# Shaping a minibinder for a DUF465 protein

The target was a DUF465 domain-containing protein from Sphingomonadales: MKARIYKLNEYLQRVEERLSLEQQRKRPDGFALLHLRMLRLRIRNALTRAMARLSTPAVAAPQMQAG

The starting design was a 94-residue helical minibinder: MSEEEELFKEAVKFIKSVLKKLEKGKIDLSPEQLELLIIIVQFVVDQLSEGEIKQLEKLARKVEKKSEGKKKKELIKAIKEIIKIFKKRLKKLQ

A model of the two together, with the target as the first chain:
Amino acid sequence: MKARIYKLNEYLQRVEERLSLEQQRKRPDGFALLHLRMLRLRIRNALTRAMARLSTPAVAAPQMQAG
Amino acid sequence: MSEEEELFKEAVKFIKSVLKKLEKGKIDLSPEQLELLIIIVQFVVDQLSEGEIKQLEKLARKVEKKSEGKKKKELIKAIKEIIKIFKKRLKKLQ
Repeated sequence: MKARIYKLNEYLQRVEERLSLEQQRKRPDGFALLHLRMLRLRIRNALTRAMARLSTPAVAAPQMQAG
Repeated sequence: MSEEEELFKEAVKFIKSVLKKLEKGKIDLSPEQLELLIIIVQFVVDQLSEGEIKQLEKLARKVEKKSEGKKKKELIKAIKEIIKIFKKRLKKLQ
């Protein structure tokens, strides 16, 4: 569980770095920008869910993973 | 409106714009851009209404017809994958 949070933060950092680099280009690629923004959102959501499990391990019933 | 909803609406508008331009033959996409288009469709498909999926699938099929007439092999492959994604989601919504 802690390893997953560490990995997700590492992925988030890499995505944000790529997003910054693409935004600095003279002609940013709209496909790349949109993909990176969506990937960032997905990683942030996964990180939020992973951190919530750390807060309530004994009380929460297992939930189906998001599809 | 949340940031997520705005990004989703922007992505749907982007997909429609790209598919319309592909149908009219007004753009050529690189293999990398075609893969990204598929990925962007995958990101939004689960949040689309049944009506929106049917509308986008119909547009994608028009692109497929035009692409086959112009022998754009990489585009044909990508658009068939996109159609498959829409059909798969429609079956789940039944």

The site ran along a target helix, where Phe31, Leu34, Met38 and Leu41 formed a hydrophobic stripe flanked by His35, Arg37 and Arg42. The binder met it mainly with its first two helices. Every structure and outcome here is a model's prediction, not a lab measurement.

A script chose the replacements, and each mutant was built from and compared with the incumbent, the best design up to that point.

## The scaffold behind the interface

The first mutant changed binder Lys72 to Asn in a loop and Ile79 to Leu in helix 4, neither in steady contact with the target. The call was that predicted binding went up, and both were carried forward. The new residues made no steady contact either, so the interface did not explain the gain.

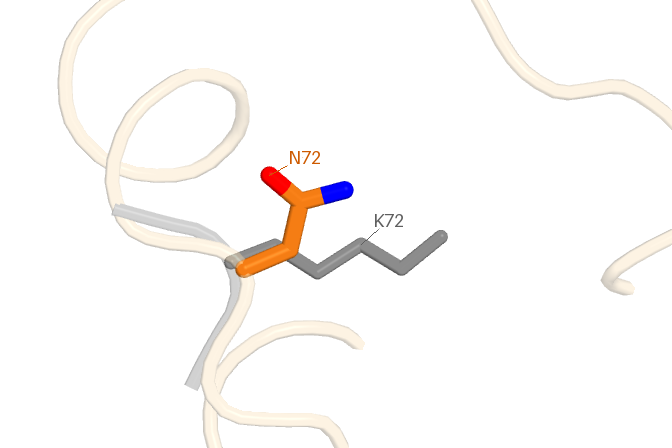
Lys72 to Asn, with the old side chain gray and the new orange; target residues, blue elsewhere, are too distant to draw. Here and below, any dashes link polar atoms that lie close in one sampled model; the description keeps to bonds found in a majority of the models.

## Along the hydrophobic stripe

Next came Glu4 to Leu and Leu36 to Ile. Binder Glu4 had rested on target Leu41, and Leu36 on target Phe31 and His35. The pair rendered the binder less potent in the prediction. Both new residues kept the same partners, leaving the cause unclear.

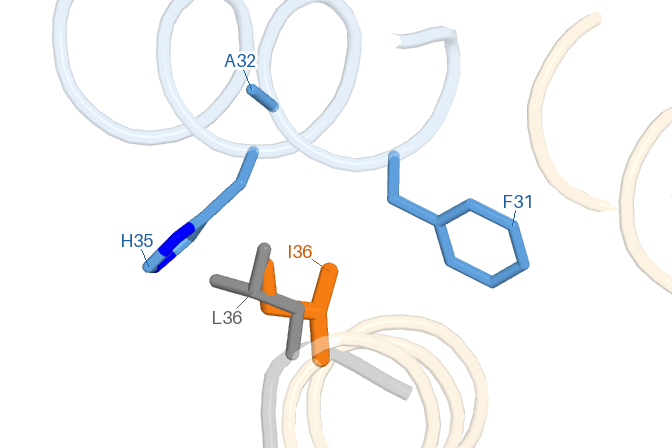
Leu36 to Ile beside target Phe31, Ala32 and His35.

Glu10 to Trp and Val44 to Leu changed the salt-bridge partner of target Arg37 and a residue grazing target Met38. Against the incumbent, this mutant lost heavily on predicted affinity. Trp10 lay on target Leu34 and Leu44 on Met38, but the salt bridge vanished and binder Leu7 left target Leu41. The added hydrophobic bulk apparently could not repay those losses.

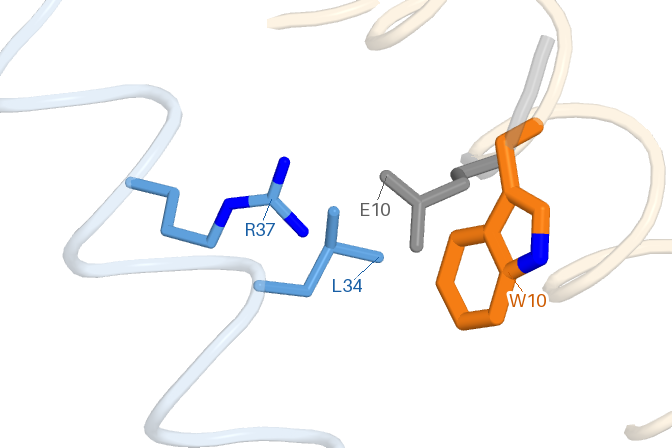
Glu10 to Trp with target Leu34 and Arg37.

Glu4 to Asp came with Phe14 to Ser. Glu4 had touched target Leu41, while Phe14 covered target Gly30, Phe31 and Leu34. Modelling placed the mutant far below the incumbent. No reliable pose emerged; losing the aromatic ring was a plausible cause, though it was not tested alone.

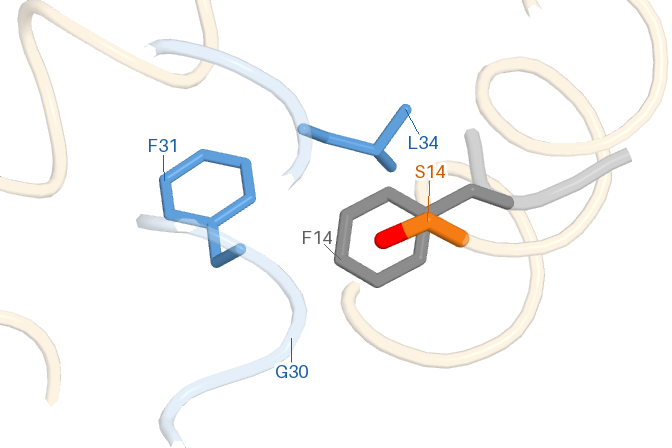
Phe14 to Ser with target Gly30, Phe31 and Leu34.

## Around target His35 and Met38

Ile39 to Gly removed a binder side chain that only brushed target His35. My read of the prediction: probably a large loss in affinity. Gly39 made no steady target contact. Glycine's flexibility may have loosened helix 2 in this particular sequence, but so slight a contact explained little.

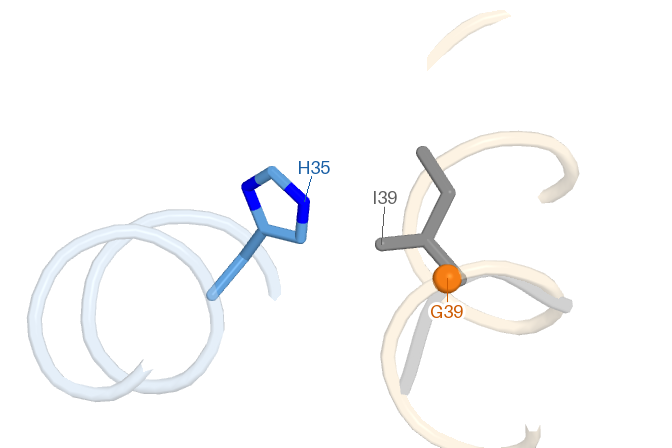
Ile39 to Gly beside target His35.

Ile40 to Met and Phe43 to Val changed two residues on target Met38, the former also touching Leu34 and the latter Arg42. With both in place, the target was predicted to be engaged far worse. The model settled on no dependable pose, perhaps because too much of the packing around Met38 changed at once.

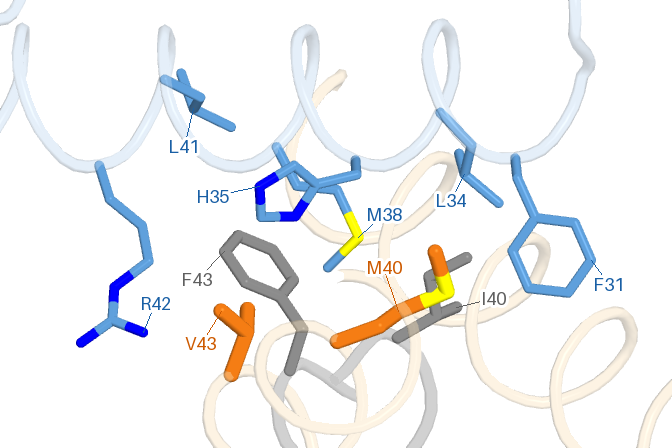
Ile40 to Met and Phe43 to Val, facing target Leu34, Met38, Arg42 and their neighbours.

Ile40 to Leu, alone, moved the branch point of the side chain on target Leu34 and Met38. Here the call was that predicted binding went down. Leu40 kept Leu34 but lost Met38, which binder Ile39 picked up. The two isomers share a size, so shape seemed to matter.

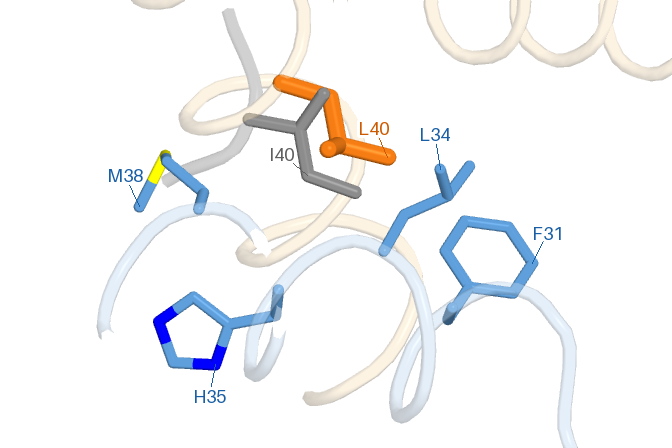
Ile40 to Leu among target Phe31, Leu34, His35 and Met38.

Leu7 to Ala trimmed a binder residue spanning target Arg37, Met38 and Leu41. This was predicted to make the binder much less potent. Ala7 only grazed Leu41, and binder Ile40 lost Met38. A new hydrogen bond from binder Glu4 to target Asn45 apparently could not replace that packing.

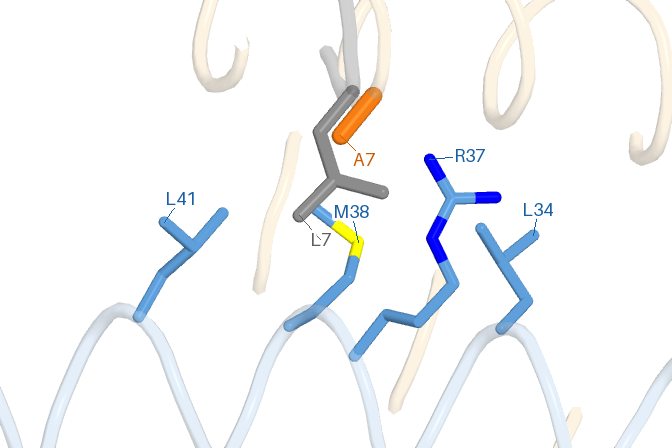
Leu7 to Ala with target Leu34, Arg37, Met38 and Leu41.

## From target Phe31 to Arg42

Gln33 to Met and Leu36 to Gln altered two residues on target Phe31, with Leu36 also meeting His35. Against the incumbent, the mutant lost by a wide margin on computed affinity. Its pose was uncertain, so neither replacement could be tied to a particular lost contact.

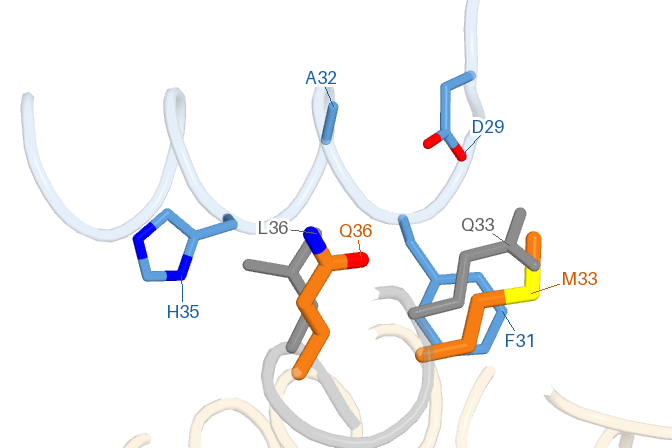
Gln33 to Met and Leu36 to Gln near target Asp29, Phe31, Ala32 and His35.

Leu36 to Ile returned with Ile39 to Gln. Leu36 had lain on target Phe31 and His35, with Ile39 skimming the latter. The prediction placed this pair below the incumbent. Ile36 kept both partners and Gln39 hydrogen-bonded to His35, but binder Leu37 lost Phe31. Poorer packing may have outweighed the new bond.

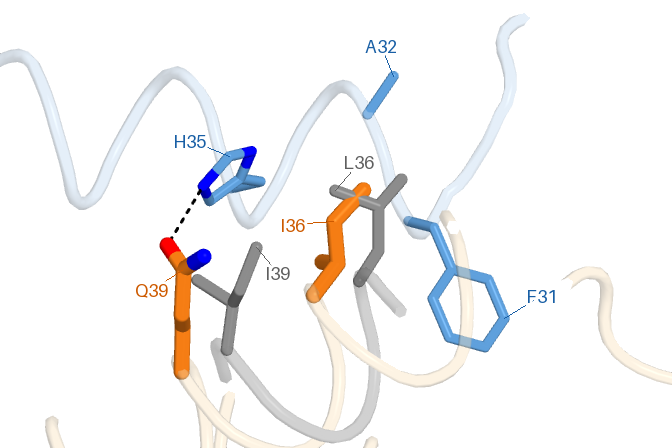
Leu36 to Ile and Ile39 to Gln with target Phe31, Ala32 and His35.

Leu29 to Met and Ile40 to Val changed a binder loop residue on target Phe31 and a helix residue on target Leu34 and Met38. My read was a probable steep loss in modelled affinity. No trustworthy pose resulted. Valine may have underfilled its space, but the loop replacement could equally have contributed.

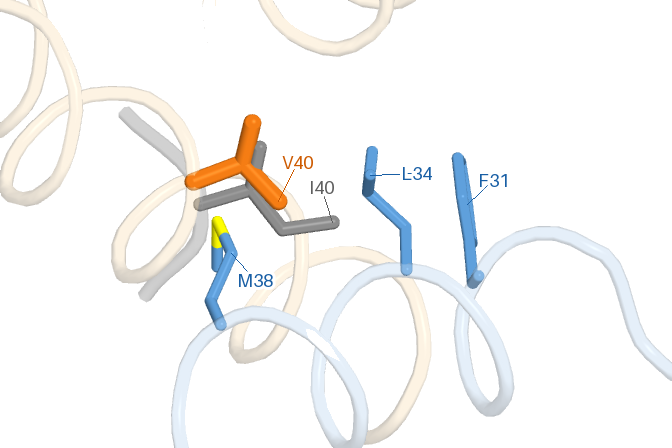
Ile40 to Val with target Phe31, Leu34 and Met38.

Glu10 to Tyr and Ile40 to Leu revisited the salt bridge to target Arg37 and the packing on Leu34 and Met38. With these in place, predicted engagement was far worse. Tyr10 lay on Leu34, and Leu40 this time kept both partners. Since Leu40 alone had cost less, the missing charge pair probably deepened the loss.

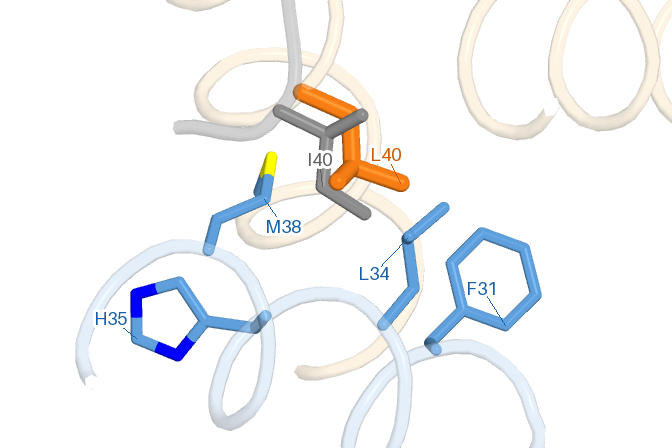
Ile40 to Leu beside target Phe31, Leu34, His35 and Met38.

Phe43 to Leu replaced the ring lying on target Met38 and Arg42. Predicted binding was up, and this mutant became the incumbent. Leu43 held both partners, while binder Ile40 traded Met38 for target His35. A smaller hydrophobic side chain may have let helix 2 settle more comfortably.

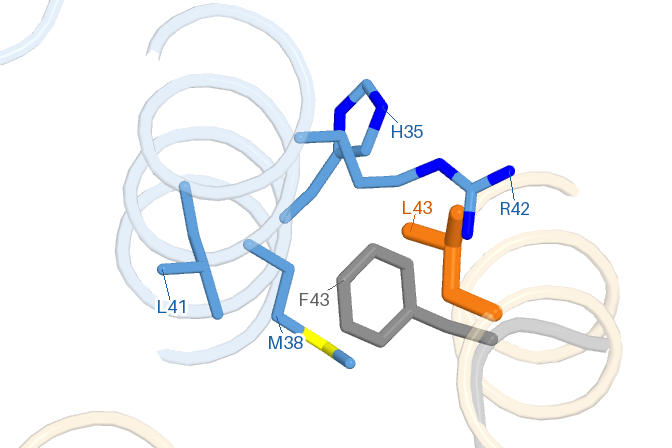
Phe43 to Leu with target His35, Met38, Leu41 and Arg42.

Glu4 to Lys and Leu29 to His changed opposite ends of the interface, at target Leu41 and Phe31 respectively. Together they were expected to leave the binder far less potent. The model could not place it reliably. Positive charge near an arginine-rich helix, or added polarity beside Phe31, might have been responsible.

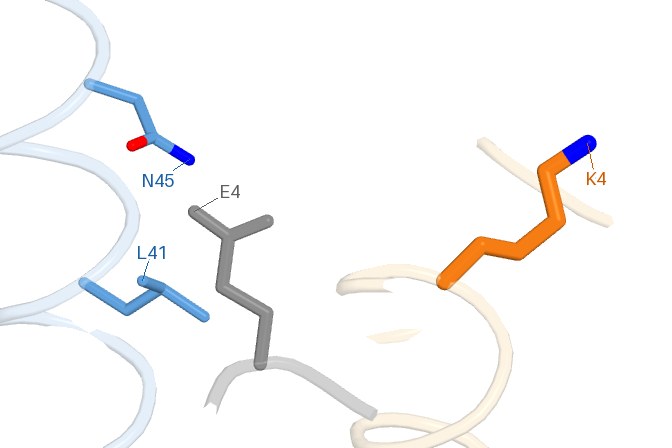
Glu4 to Lys, laid onto the earlier design's pose, with target Leu41 and Asn45.

## The face of binder helix 2

Leu37 to Met and Leu43 to Trp replaced one leucine on target Phe31 and another on target Met38 and Arg42. The mutant roughly tied on predicted affinity and was not kept. Those contacts survived and Trp43 added target Leu39, but binder Ala11 lost Met38 and Ile40 lost target His35. Gains and losses may have cancelled.

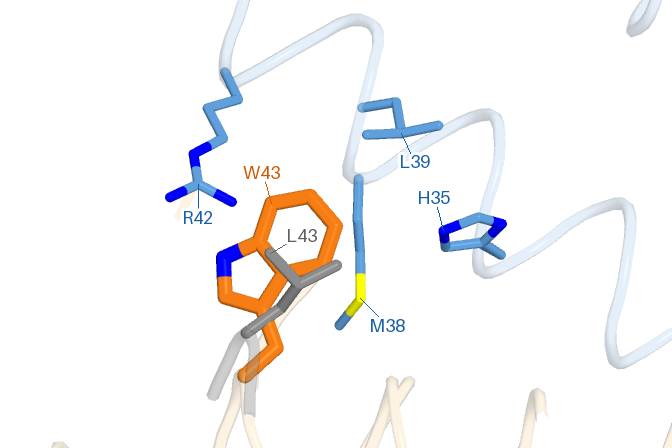
Leu43 to Trp with target His35, Met38, Leu39 and Arg42.

Leu36 to His came with Ile39 to Gly. By now Leu36 touched target Phe31, Ala32 and His35, and Ile39 also leaned on His35. Modelling placed the mutant above the incumbent, and both replacements were kept. Binder His36 retained all those partners and hydrogen-bonded to target His35, which Gly39 only brushed.

Elsewhere, binder Glu10, Ile40 and Leu43 gained target Leu34, Met38 and Leu39 respectively, while binder Ala11 and Phe14 lost target Leu34 and Gly30. Gly39 alone had fared badly in an earlier incumbent, so its effect seemed to depend on its neighbours. Here it may have made room for the histidines to pair.

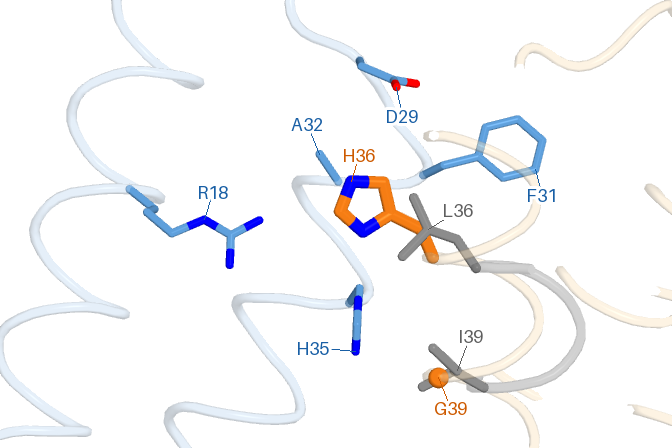
Leu36 to His and Ile39 to Gly with target Arg18, Asp29, Phe31, Ala32 and His35.

## The rim of the site

Glu4 to Asp and Glu10 to Phe changed two binder glutamates. Glu4 had touched target Leu41 and hydrogen-bonded to Asn45; Glu10 had touched target Leu34 and paired with Arg37. My read: probably a large loss in predicted affinity. The binder took a different pose, with neither new residue in steady contact, suggesting that these polar links had helped orient helix 1.

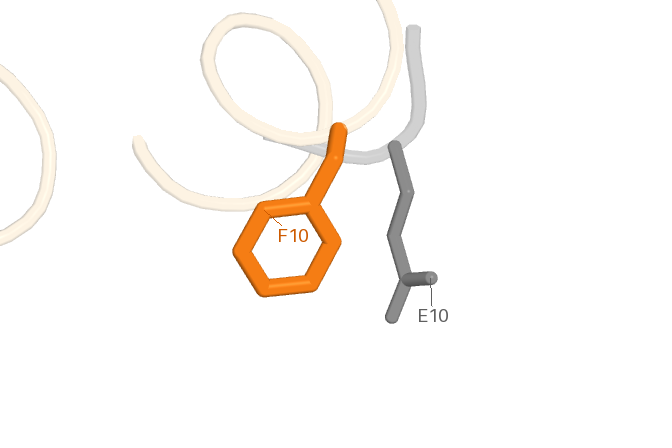
Glu10 to Phe, with the old binder laid onto the new pose and no target residue near enough to draw.

Gln33 to Val accompanied Glu35 to Leu. Binder Gln33 had packed against target Asp29 and Phe31, hydrogen-bonding to the former, while binder Glu35 grazed target His35. With both replaced, predicted engagement was worse. Val33 kept only Phe31, Leu35 stayed marginal, and binder Glu10 lost target Leu34. The missing hydrogen bond was a likely contributor.

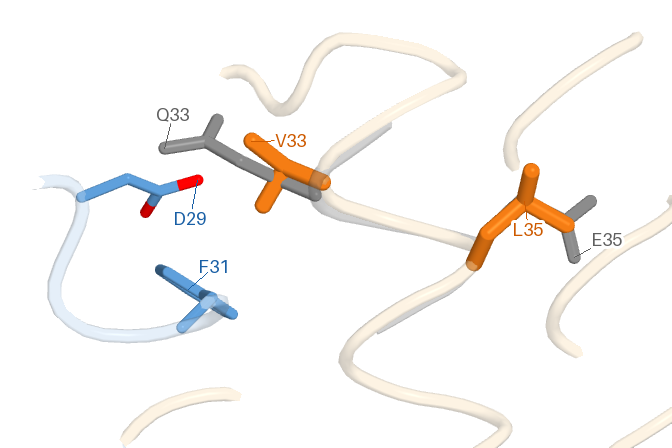
Gln33 to Val and Glu35 to Leu with target Asp29 and Phe31.

Val18 to Ala shortened a binder side chain on target Phe31. Predicted binding was about flat, and the incumbent stayed. Ala18 still reached Phe31 and binder Phe14 regained target Gly30, so a methyl group seemed sufficient here.

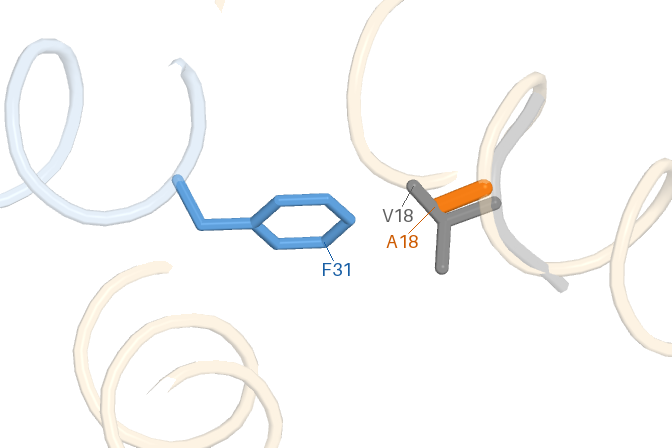
Val18 to Ala beside target Phe31.

## The whole interface

The best design carried Leu36 to His, Ile39 to Gly, Phe43 to Leu, Lys72 to Asn and Ile79 to Leu. It was predicted to bind far better than the start, with a confidently modelled interface.

Its sequence was: MSEEEELFKEAVKFIKSVLKKLEKGKIDLSPEQLEHLIGIVQLVVDQLSEGEIKQLEKLARKVEKKSEGKKNKELIKALKEIIKIFKKRLKKLQ

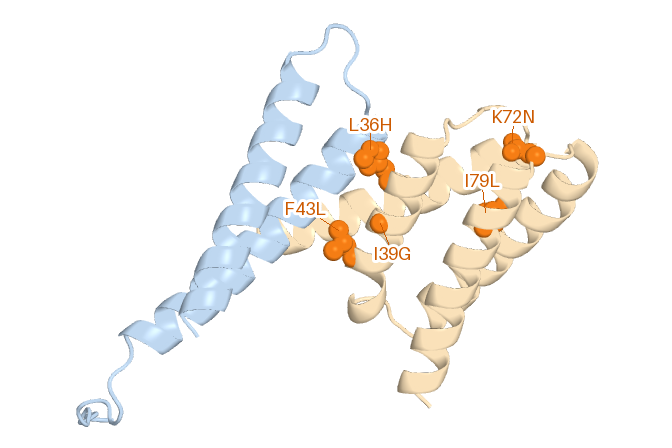
The final complex, with the target pale blue, the binder pale orange and side chains that differ from the start as orange spheres.

The predictions favored well-fitted hydrophobic cover for the target's stripe: binder Leu7 across Met38 and Leu41, Phe14 over Phe31 and Leu34, and Ile40 on Leu34 and Met38. Binder Leu29 and a small hydrophobic residue at 18 helped enclose Phe31. At binder position 43, leucine beat phenylalanine, although tryptophan was tolerated alongside Met37.

Around that core, they favored matched polar partners: binder Glu10 with target Arg37, Glu4 with target Asn45, Gln33 with target Asp29, and His36 with target His35, the last in company with Gly39. They disfavored shrinking Leu7, reshaping Ile40 and introducing Gly39 alone. Mutants with an aromatic residue at 10, serine at 14, isoleucine or glutamine at 36, or replacements at 4, 29 or 33 also fell behind, though each carried a second change that may share the blame.